# Fitting a nanobody to an acidic and hydrophobic site

How can a binder cover oily side chains while satisfying the charges beside them? This site on adenosylmethionine-8-amino-7-oxononanoate aminotransferase from Planctomycetota mixes methionine, leucine and phenylalanine with acidic residues and polar backbone groups, which are costly to bury without partners.

The target, possibly one domain of the enzyme: MAAKITGSVVDISPSGDLITDLTAERLVGIGHSEETKIVVDDEFETFGIYGPEHQQPEMTLIAILEDGQPLRLHLVSDSASMMLGVKKGAPVQVH

The starting nanobody: DVQLVESGGGLVQPGGSLRLSCAASESIAGIRLLAWYRQGPGEQRELVAVITSDLTTYYADSVKGRFTISRDNAKNMVYLLMSNLRPEDTAVYYCNRQQARPWGQGTQVTVSS

Here is the predicted structure of the unmutated complex.
Amino acid sequence: MAAKITGSVVDISPSGDLITDLTAERLVGIGHSEETKIVVDDEFETFGIYGPEHQQPEMTLIAILEDGQPLRLHLVSDSASMMLGVKKGAPVQVH
Amino acid sequence: DVQLVESGGGLVQPGGSLRLSCAASESIAGIRLLAWYRQGPGEQRELVAVITSDLTTYYADSVKGRFTISRDNAKNMVYLLMSNLRPEDTAVYYCNRQQARPWGQGTQVTVSS
Repeated sequence: MAAKITGSVVDISPSGDLITDLTAERLVGIGHSEETKIVVDDEFETFGIYGPEHQQPEMTLIAILEDGQPLRLHLVSDSASMMLGVKKGAPVQVH
Repeated sequence: DVQLVESGGGLVQPGGSLRLSCAASESIAGIRLLAWYRQGPGEQRELVAVITSDLTTYYADSVKGRFTISRDNAKNMVYLLMSNLRPEDTAVYYCNRQQARPWGQGTQVTVSS
């Protein structure tokens, strides 16, 4: 299934979150349900888009969209960049 | 699409050991991250152990020192050796490429005195 939108990792936060160029504006018209599939670096998958007040278990990769900030990929209680080996420039697909 | 099939679960007494197996339908050599997860009764699925393609491992604190993840790229297998099992390790165990869907059927581990 082809991606509805493709962005990339443009920065790595101090905690290792993958900061994308996928703004809320760019994500308008894409469902933010638990069925929304996000694929990072052509390999790592996560479903759904969360707010910053999530209750997800340790070592769960989640996508976070926070007011005024682009979508970011967060690994709960760890560094997504280091644990997954994902660097700036990596593609991020939303299906 | 790689399919991962879990096996090796069973009923075991506290303090016992089991080895779980995960058979891949295709080569796993290029898969950067393979992991075991578990889901206990009424609980959310949680990560148990990770092994990367360069054989770096990570373990949840609850299993560290008791469980060992390994991968055999030649046989397209991932293993979880579980020792000193406790009743709280009772769960369905899943092998996955990091949260990919669909999840497999899993393999039940029951630790009961």

Every structure and binding effect described here is predicted by computation, not measured. Numbering is sequential along each chain and follows no antibody scheme. All changes are in the binder, and each variant is built on and compared with the best design so far.

## Tyrosine in place of Gln99

Say we put tyrosine at this CDR3 position. Gain, loss, or no real change in binding?

Result: A large predicted loss. Glutamine hydrogen-bonds to target Thr46 and the Leu61 backbone. Tyrosine yields no reliable pose, perhaps because its ring cannot reproduce those bonds. Gln99 stays.

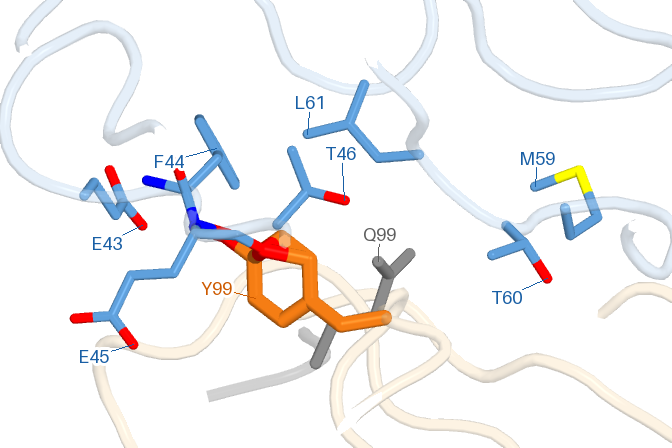
Tyrosine (orange) in place of Gln99 (gray), with target residues including Thr46 and Leu61 in blue. The close-ups each come from a single predicted structure, whose polar contacts are dashed; the description keeps to bonds found in a majority of the models.

## Threonine in place of Tyr58

Does threonine at this CDR2 position hurt binding?

Result: Yes, predicted binding falls. Tyrosine hydrogen-bonds to target Glu58 and rests against Met59 and Met83. Threonine may be too short to reach them, and its pose is uncertain. Tyr58 stays.

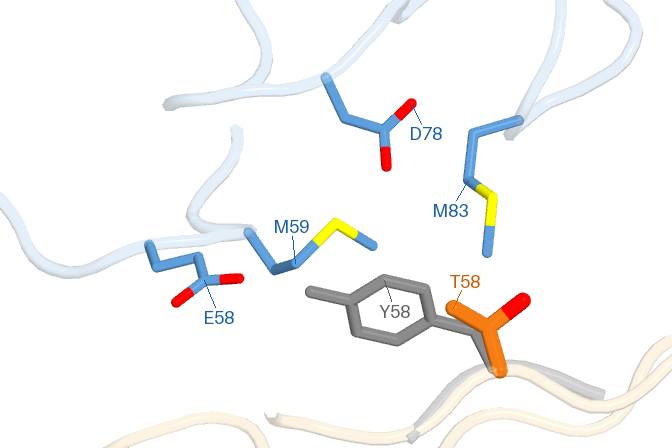
Threonine in place of Tyr58, overlaid on the earlier pose near target Glu58, Met59 and Met83.

## Asparagine in place of Arg32

Is asparagine here in CDR1 likely to be harmful?

Result: No, it is predicted to help, and it is kept. Arginine's salt bridges to target Asp41 and Glu43 give way to asparagine's contact with Met83. The binder shifts: its Leu33 leaves target Phe44 for Met59 and Met83, and its Val50 reaches target Met59. This repacking may outweigh the lost charge pairs.

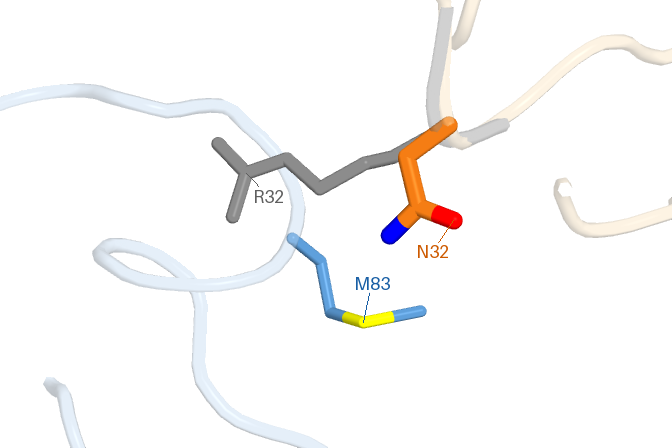
Asparagine in place of Arg32 beside target Met83, with the old binder overlaid on the new pose.

## Phenylalanine in place of Gln98

Would phenylalanine here in CDR3 improve, impair or maintain binding?

Result: It improves predicted binding and is carried forward. Glutamine hydrogen-bonds to the target's Met59 backbone and touches Leu75 and Leu84. Phenylalanine lies against Met59 and Leu75, a nonpolar patch that plausibly suits a ring. The pose shifts again, returning binder Leu33 to target Phe44 and letting binder Asn32 hydrogen-bond to target Glu43 and Leu84.

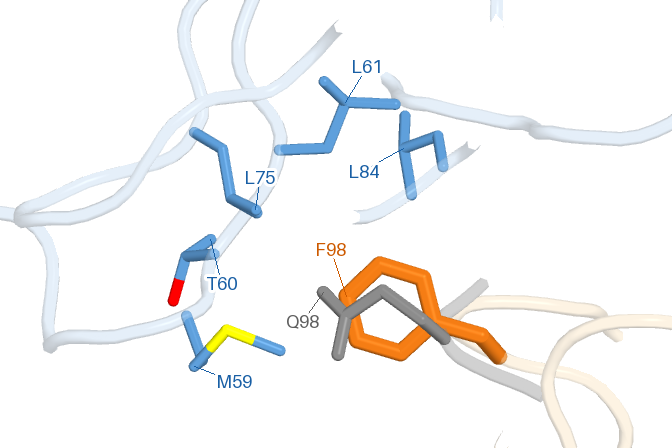
Phenylalanine in place of Gln98, near target Met59, Leu75 and Leu84.

## Tyrosine in place of Thr52

What is the binding consequence of this tyrosine in CDR2?

Result: Sharply reduced predicted binding. Threonine only grazes target Met83, whereas tyrosine presses against it. However, binder Asn32 loses its hydrogen bonds and binder Leu33 loses target Phe44, suggesting that the added bulk unseats CDR1. Thr52 stays.

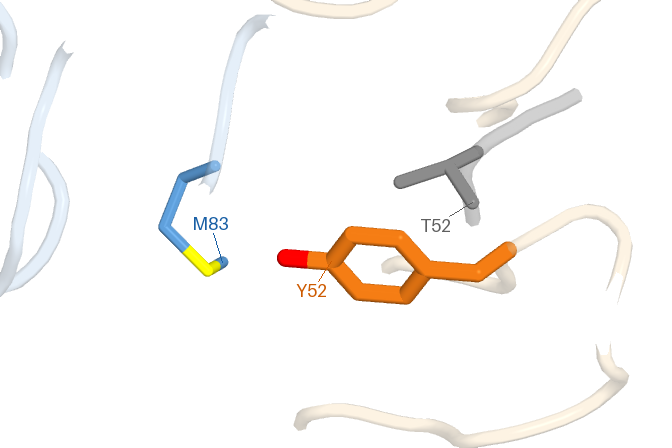
Tyrosine in place of Thr52, beside target Met83.

## Phenylalanine in place of Leu33, serine in place of Arg97

Say we make both changes, in CDR1 and CDR3. Gain, loss, or no real change?

Result: A large predicted loss, so neither is kept. Leucine touches target Phe44 and Leu84, while arginine pairs with target Glu45 and hydrogen-bonds to the Glu43 backbone. No dependable pose emerges. Crowding, the lost salt bridge or both could be responsible.

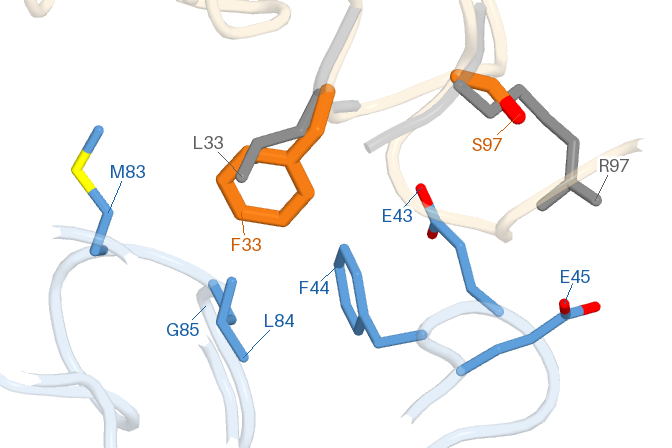
Phenylalanine and serine in place of Leu33 and Arg97, overlaid on the earlier pose near target Phe44, Glu45 and Leu84.

## Histidine in place of Leu33

Does histidine at this CDR1 position hurt binding?

Result: Yes, predicted binding drops steeply. The variant cannot be placed with confidence. A polar ring probably suits target Phe44 and Leu84 less well than leucine, which stays.

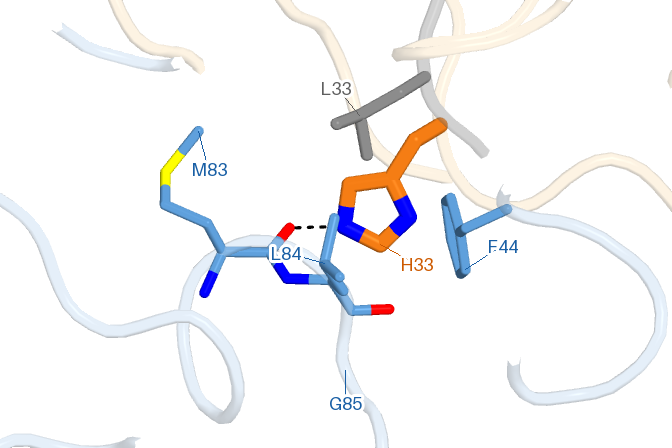
Histidine in place of Leu33, near target Phe44 and Leu84.

## Methionine in place of Tyr58

Is methionine here in CDR2 likely to be harmful?

Result: Yes, it is predicted to be very harmful. Both side chains touch target Met59, but binder Asn32 and Arg97 lose hydrogen bonds to the target backbone at Leu84 and Glu43, respectively. The tyrosine ring may help orient the binder, and it stays.

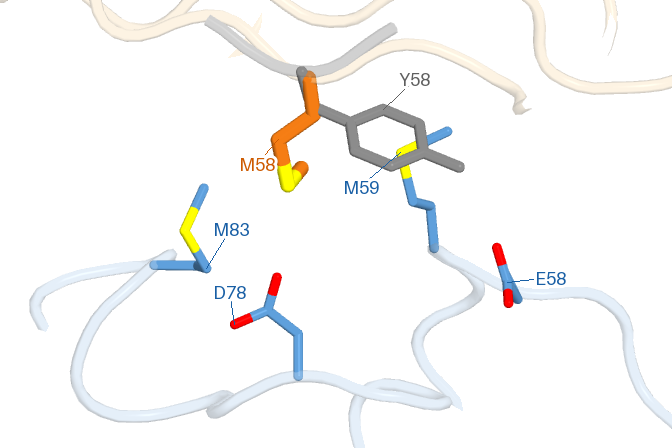
Methionine in place of Tyr58, near target Glu58, Met59 and Met83.

## Valine in place of Asn32, isoleucine in place of Arg97

Would these nonpolar residues in CDR1 and CDR3 improve, impair or maintain binding?

Result: They greatly impair predicted binding and are dropped. The variant has no trustworthy pose. Valine's side chain cannot replace asparagine's hydrogen bond to the target's Leu84 backbone, nor can isoleucine pair with target Glu45. Their separate costs are unknown.

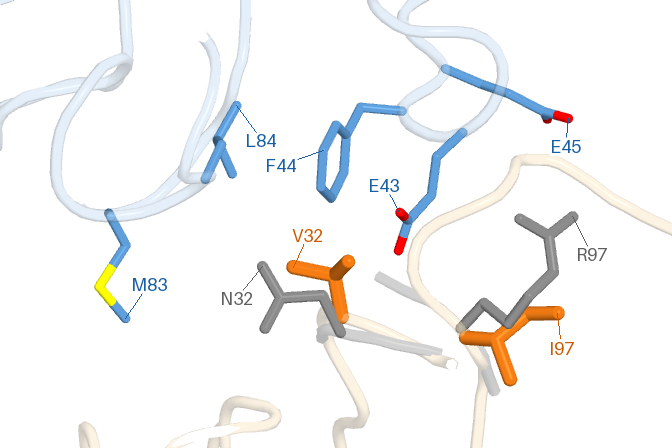
Valine and isoleucine in place of Asn32 and Arg97, overlaid on the earlier pose near target Glu43, Glu45 and Leu84.

## Phenylalanine in place of Gln99

What does this phenylalanine in CDR3 mean for binding?

Result: Much weaker predicted binding. Glutamine now hydrogen-bonds to the target backbone at Glu45 and Leu61. Phenylalanine, like tyrosine earlier, leaves the pose unresolved, suggesting that this spot calls for a slender polar side chain. Gln99 stays.

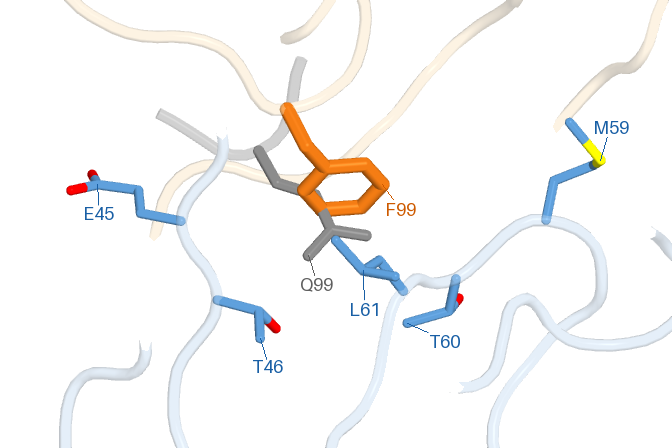
Phenylalanine in place of Gln99, near target Glu45 and Leu61.

## Arginine in place of Asn32, glycine in place of Leu55

Say we make these changes in CDR1 and CDR2. Gain, loss, or no real change?

Result: A large predicted gain, and both are kept. Position 32 retains its backbone hydrogen bond to target Glu43 and gives up the one to Leu84. Arginine adds salt bridges to target Asp41 and Glu43, hydrogen bonds to the Asp41 and Gly85 backbones, and packing against Glu43 and Phe44. Neither leucine nor glycine at binder position 55 makes lasting contact.

The contacts point toward arginine, but glycine could alter its loop, so the credit cannot be divided. Removing arginine helps in the starting design, which suggests that its value depends on the pose and the rest of the binder.

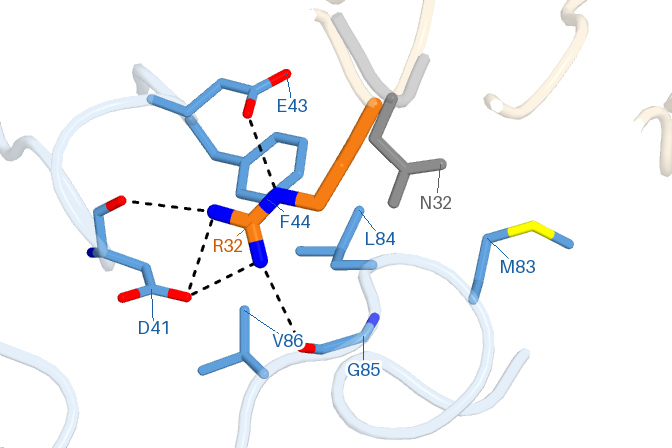
Arginine in place of Asn32, near target Asp41, Glu43, Phe44 and Gly85.

## Tyrosine in place of Leu33

Does tyrosine at this CDR1 position hurt binding?

Result: Yes, the predicted harm is large. Tyrosine keeps leucine's contacts with target Phe44 and Leu84, touches Met83 and hydrogen-bonds to the Met83 and Leu84 backbones. Binder Arg32 loses its bond to target Gly85, but the contacts do not readily explain so large a fall. Leu33 stays.

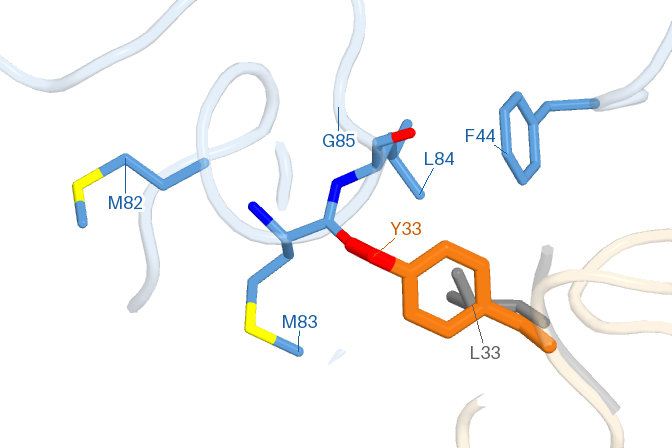
Tyrosine in place of Leu33, near target Phe44, Met83 and Leu84.

## Isoleucine in place of Val50

Is isoleucine here in CDR2 likely to be harmful?

Result: No, it is predicted to be about neutral. The longer side chain touches target Met83 as well as Met59, while binder Phe98 loses target Met59. These effects may cancel, and Val50 stays.

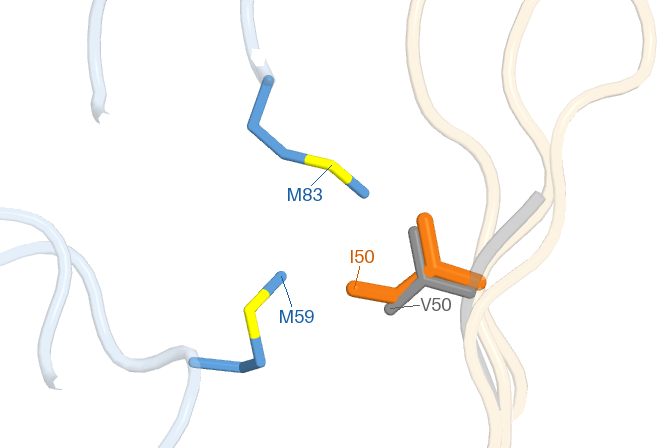
Isoleucine in place of Val50, beside target Met59 and Met83.

## Asparagine in place of Arg32, glycine in place of Arg101

Would these changes in CDR1 and CDR3 improve, impair or maintain binding?

Result: They severely impair predicted binding, and neither is kept. Asparagine forfeits the salt bridges to target Asp41 and Glu43 and merely brushes Met83. Glycine trades packing against target Phe47 for a backbone hydrogen bond to Glu45. Binder Arg97 also loses target Glu43 and Glu45. The lost charge pairing probably matters, though neither change can be blamed alone.

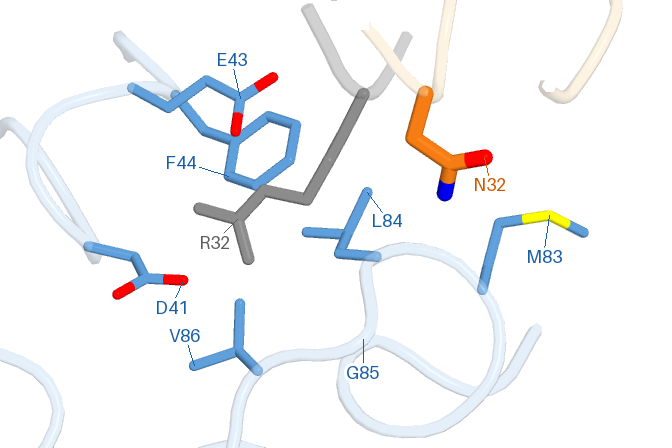
Asparagine in place of Arg32, with target Asp41, Glu43 and Met83.

## Lysine in place of Arg32

What is the binding consequence of lysine here in CDR1?

Result: Reduced predicted binding. Lysine keeps the packing and the salt bridge to target Asp41, but loses the Glu43 salt bridge and the bonds to the Asp41 and Gly85 backbones. Arginine's broader charged group apparently reaches more partners, and it stays.

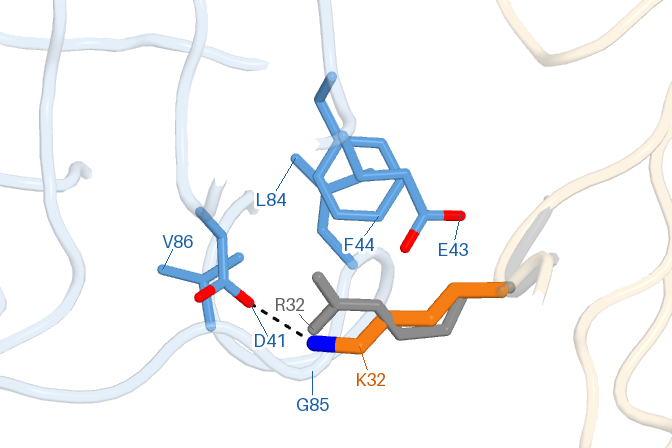
Lysine in place of Arg32, near target Asp41, Glu43 and Gly85.

## Serine in place of Thr56

Say we put serine here in CDR2. Gain, loss, or no real change?

Result: No real change is predicted. Neither residue touches the target consistently, which probably explains the tolerance. Thr56 stays.

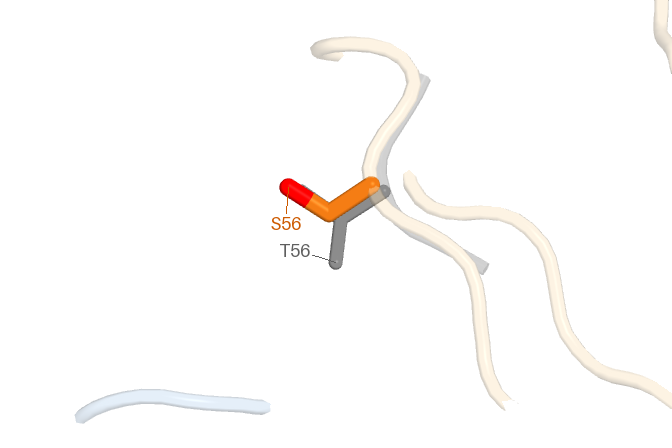
Serine in place of Thr56, with no target residue near enough to draw.

## Tyrosine in place of Arg32

Does tyrosine here in CDR1 hurt binding?

Result: Yes, predicted binding is far weaker. Tyrosine keeps the backbone hydrogen bond to target Glu43 and lies against Phe44 and Leu84, but makes no salt bridges. Packing seems a poor substitute for charge here, so Arg32 stays.

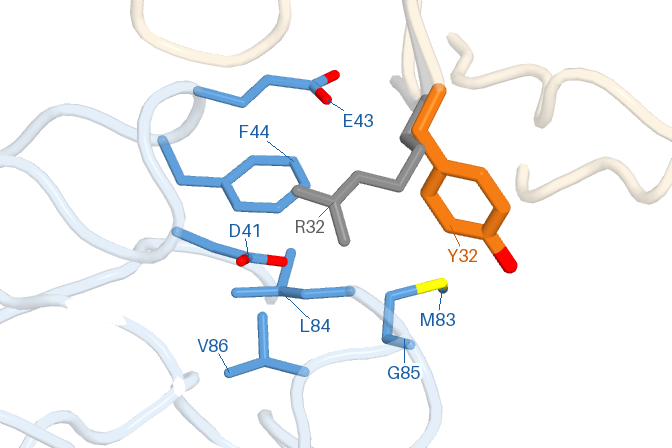
Tyrosine in place of Arg32, near target Asp41, Glu43, Phe44 and Leu84.

## What does this target want from a binder?

The best design overall carries glycine in place of Leu55 and phenylalanine in place of Gln98, with the original Arg32 restored. It is predicted to bind far better than the starting nanobody, with a confidently modelled interface.

Its sequence: DVQLVESGGGLVQPGGSLRLSCAASESIAGIRLLAWYRQGPGEQRELVAVITSDGTTYYADSVKGRFTISRDNAKNMVYLLMSNLRPEDTAVYYCNRFQARPWGQGTQVTVSS

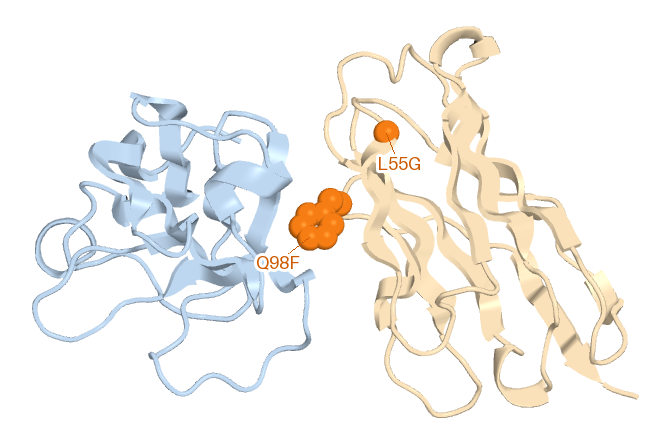
The final complex, with the target pale blue, the binder pale orange and side chains that differ from the start as orange spheres.

The predictions favor positive charge along the target's acidic edge. In the final pose, binder Arg32 meets target Asp41 and Glu43, and binder Arg97, only ever changed alongside another residue, meets target Glu45. They also favor glutamine at binder position 99, where it bonds to the backbone of the target's strands.

Over the hydrophobic surface, they favor leucine at position 33 against target Phe44 and Leu84, phenylalanine at 98 against target Met59 and Leu75, and tyrosine at 58 against target Glu58 and Met59. Binder Val50 and Arg101 add contacts with target Met59 and Phe47, respectively.

The predictions disfavor rings at binder positions 33 and 99, tyrosine at 52, smaller side chains at 58 and, in the final setting, lysine or tyrosine at 32. Extra local contact is no guarantee of better predicted binding, especially when it costs hydrogen bonds elsewhere.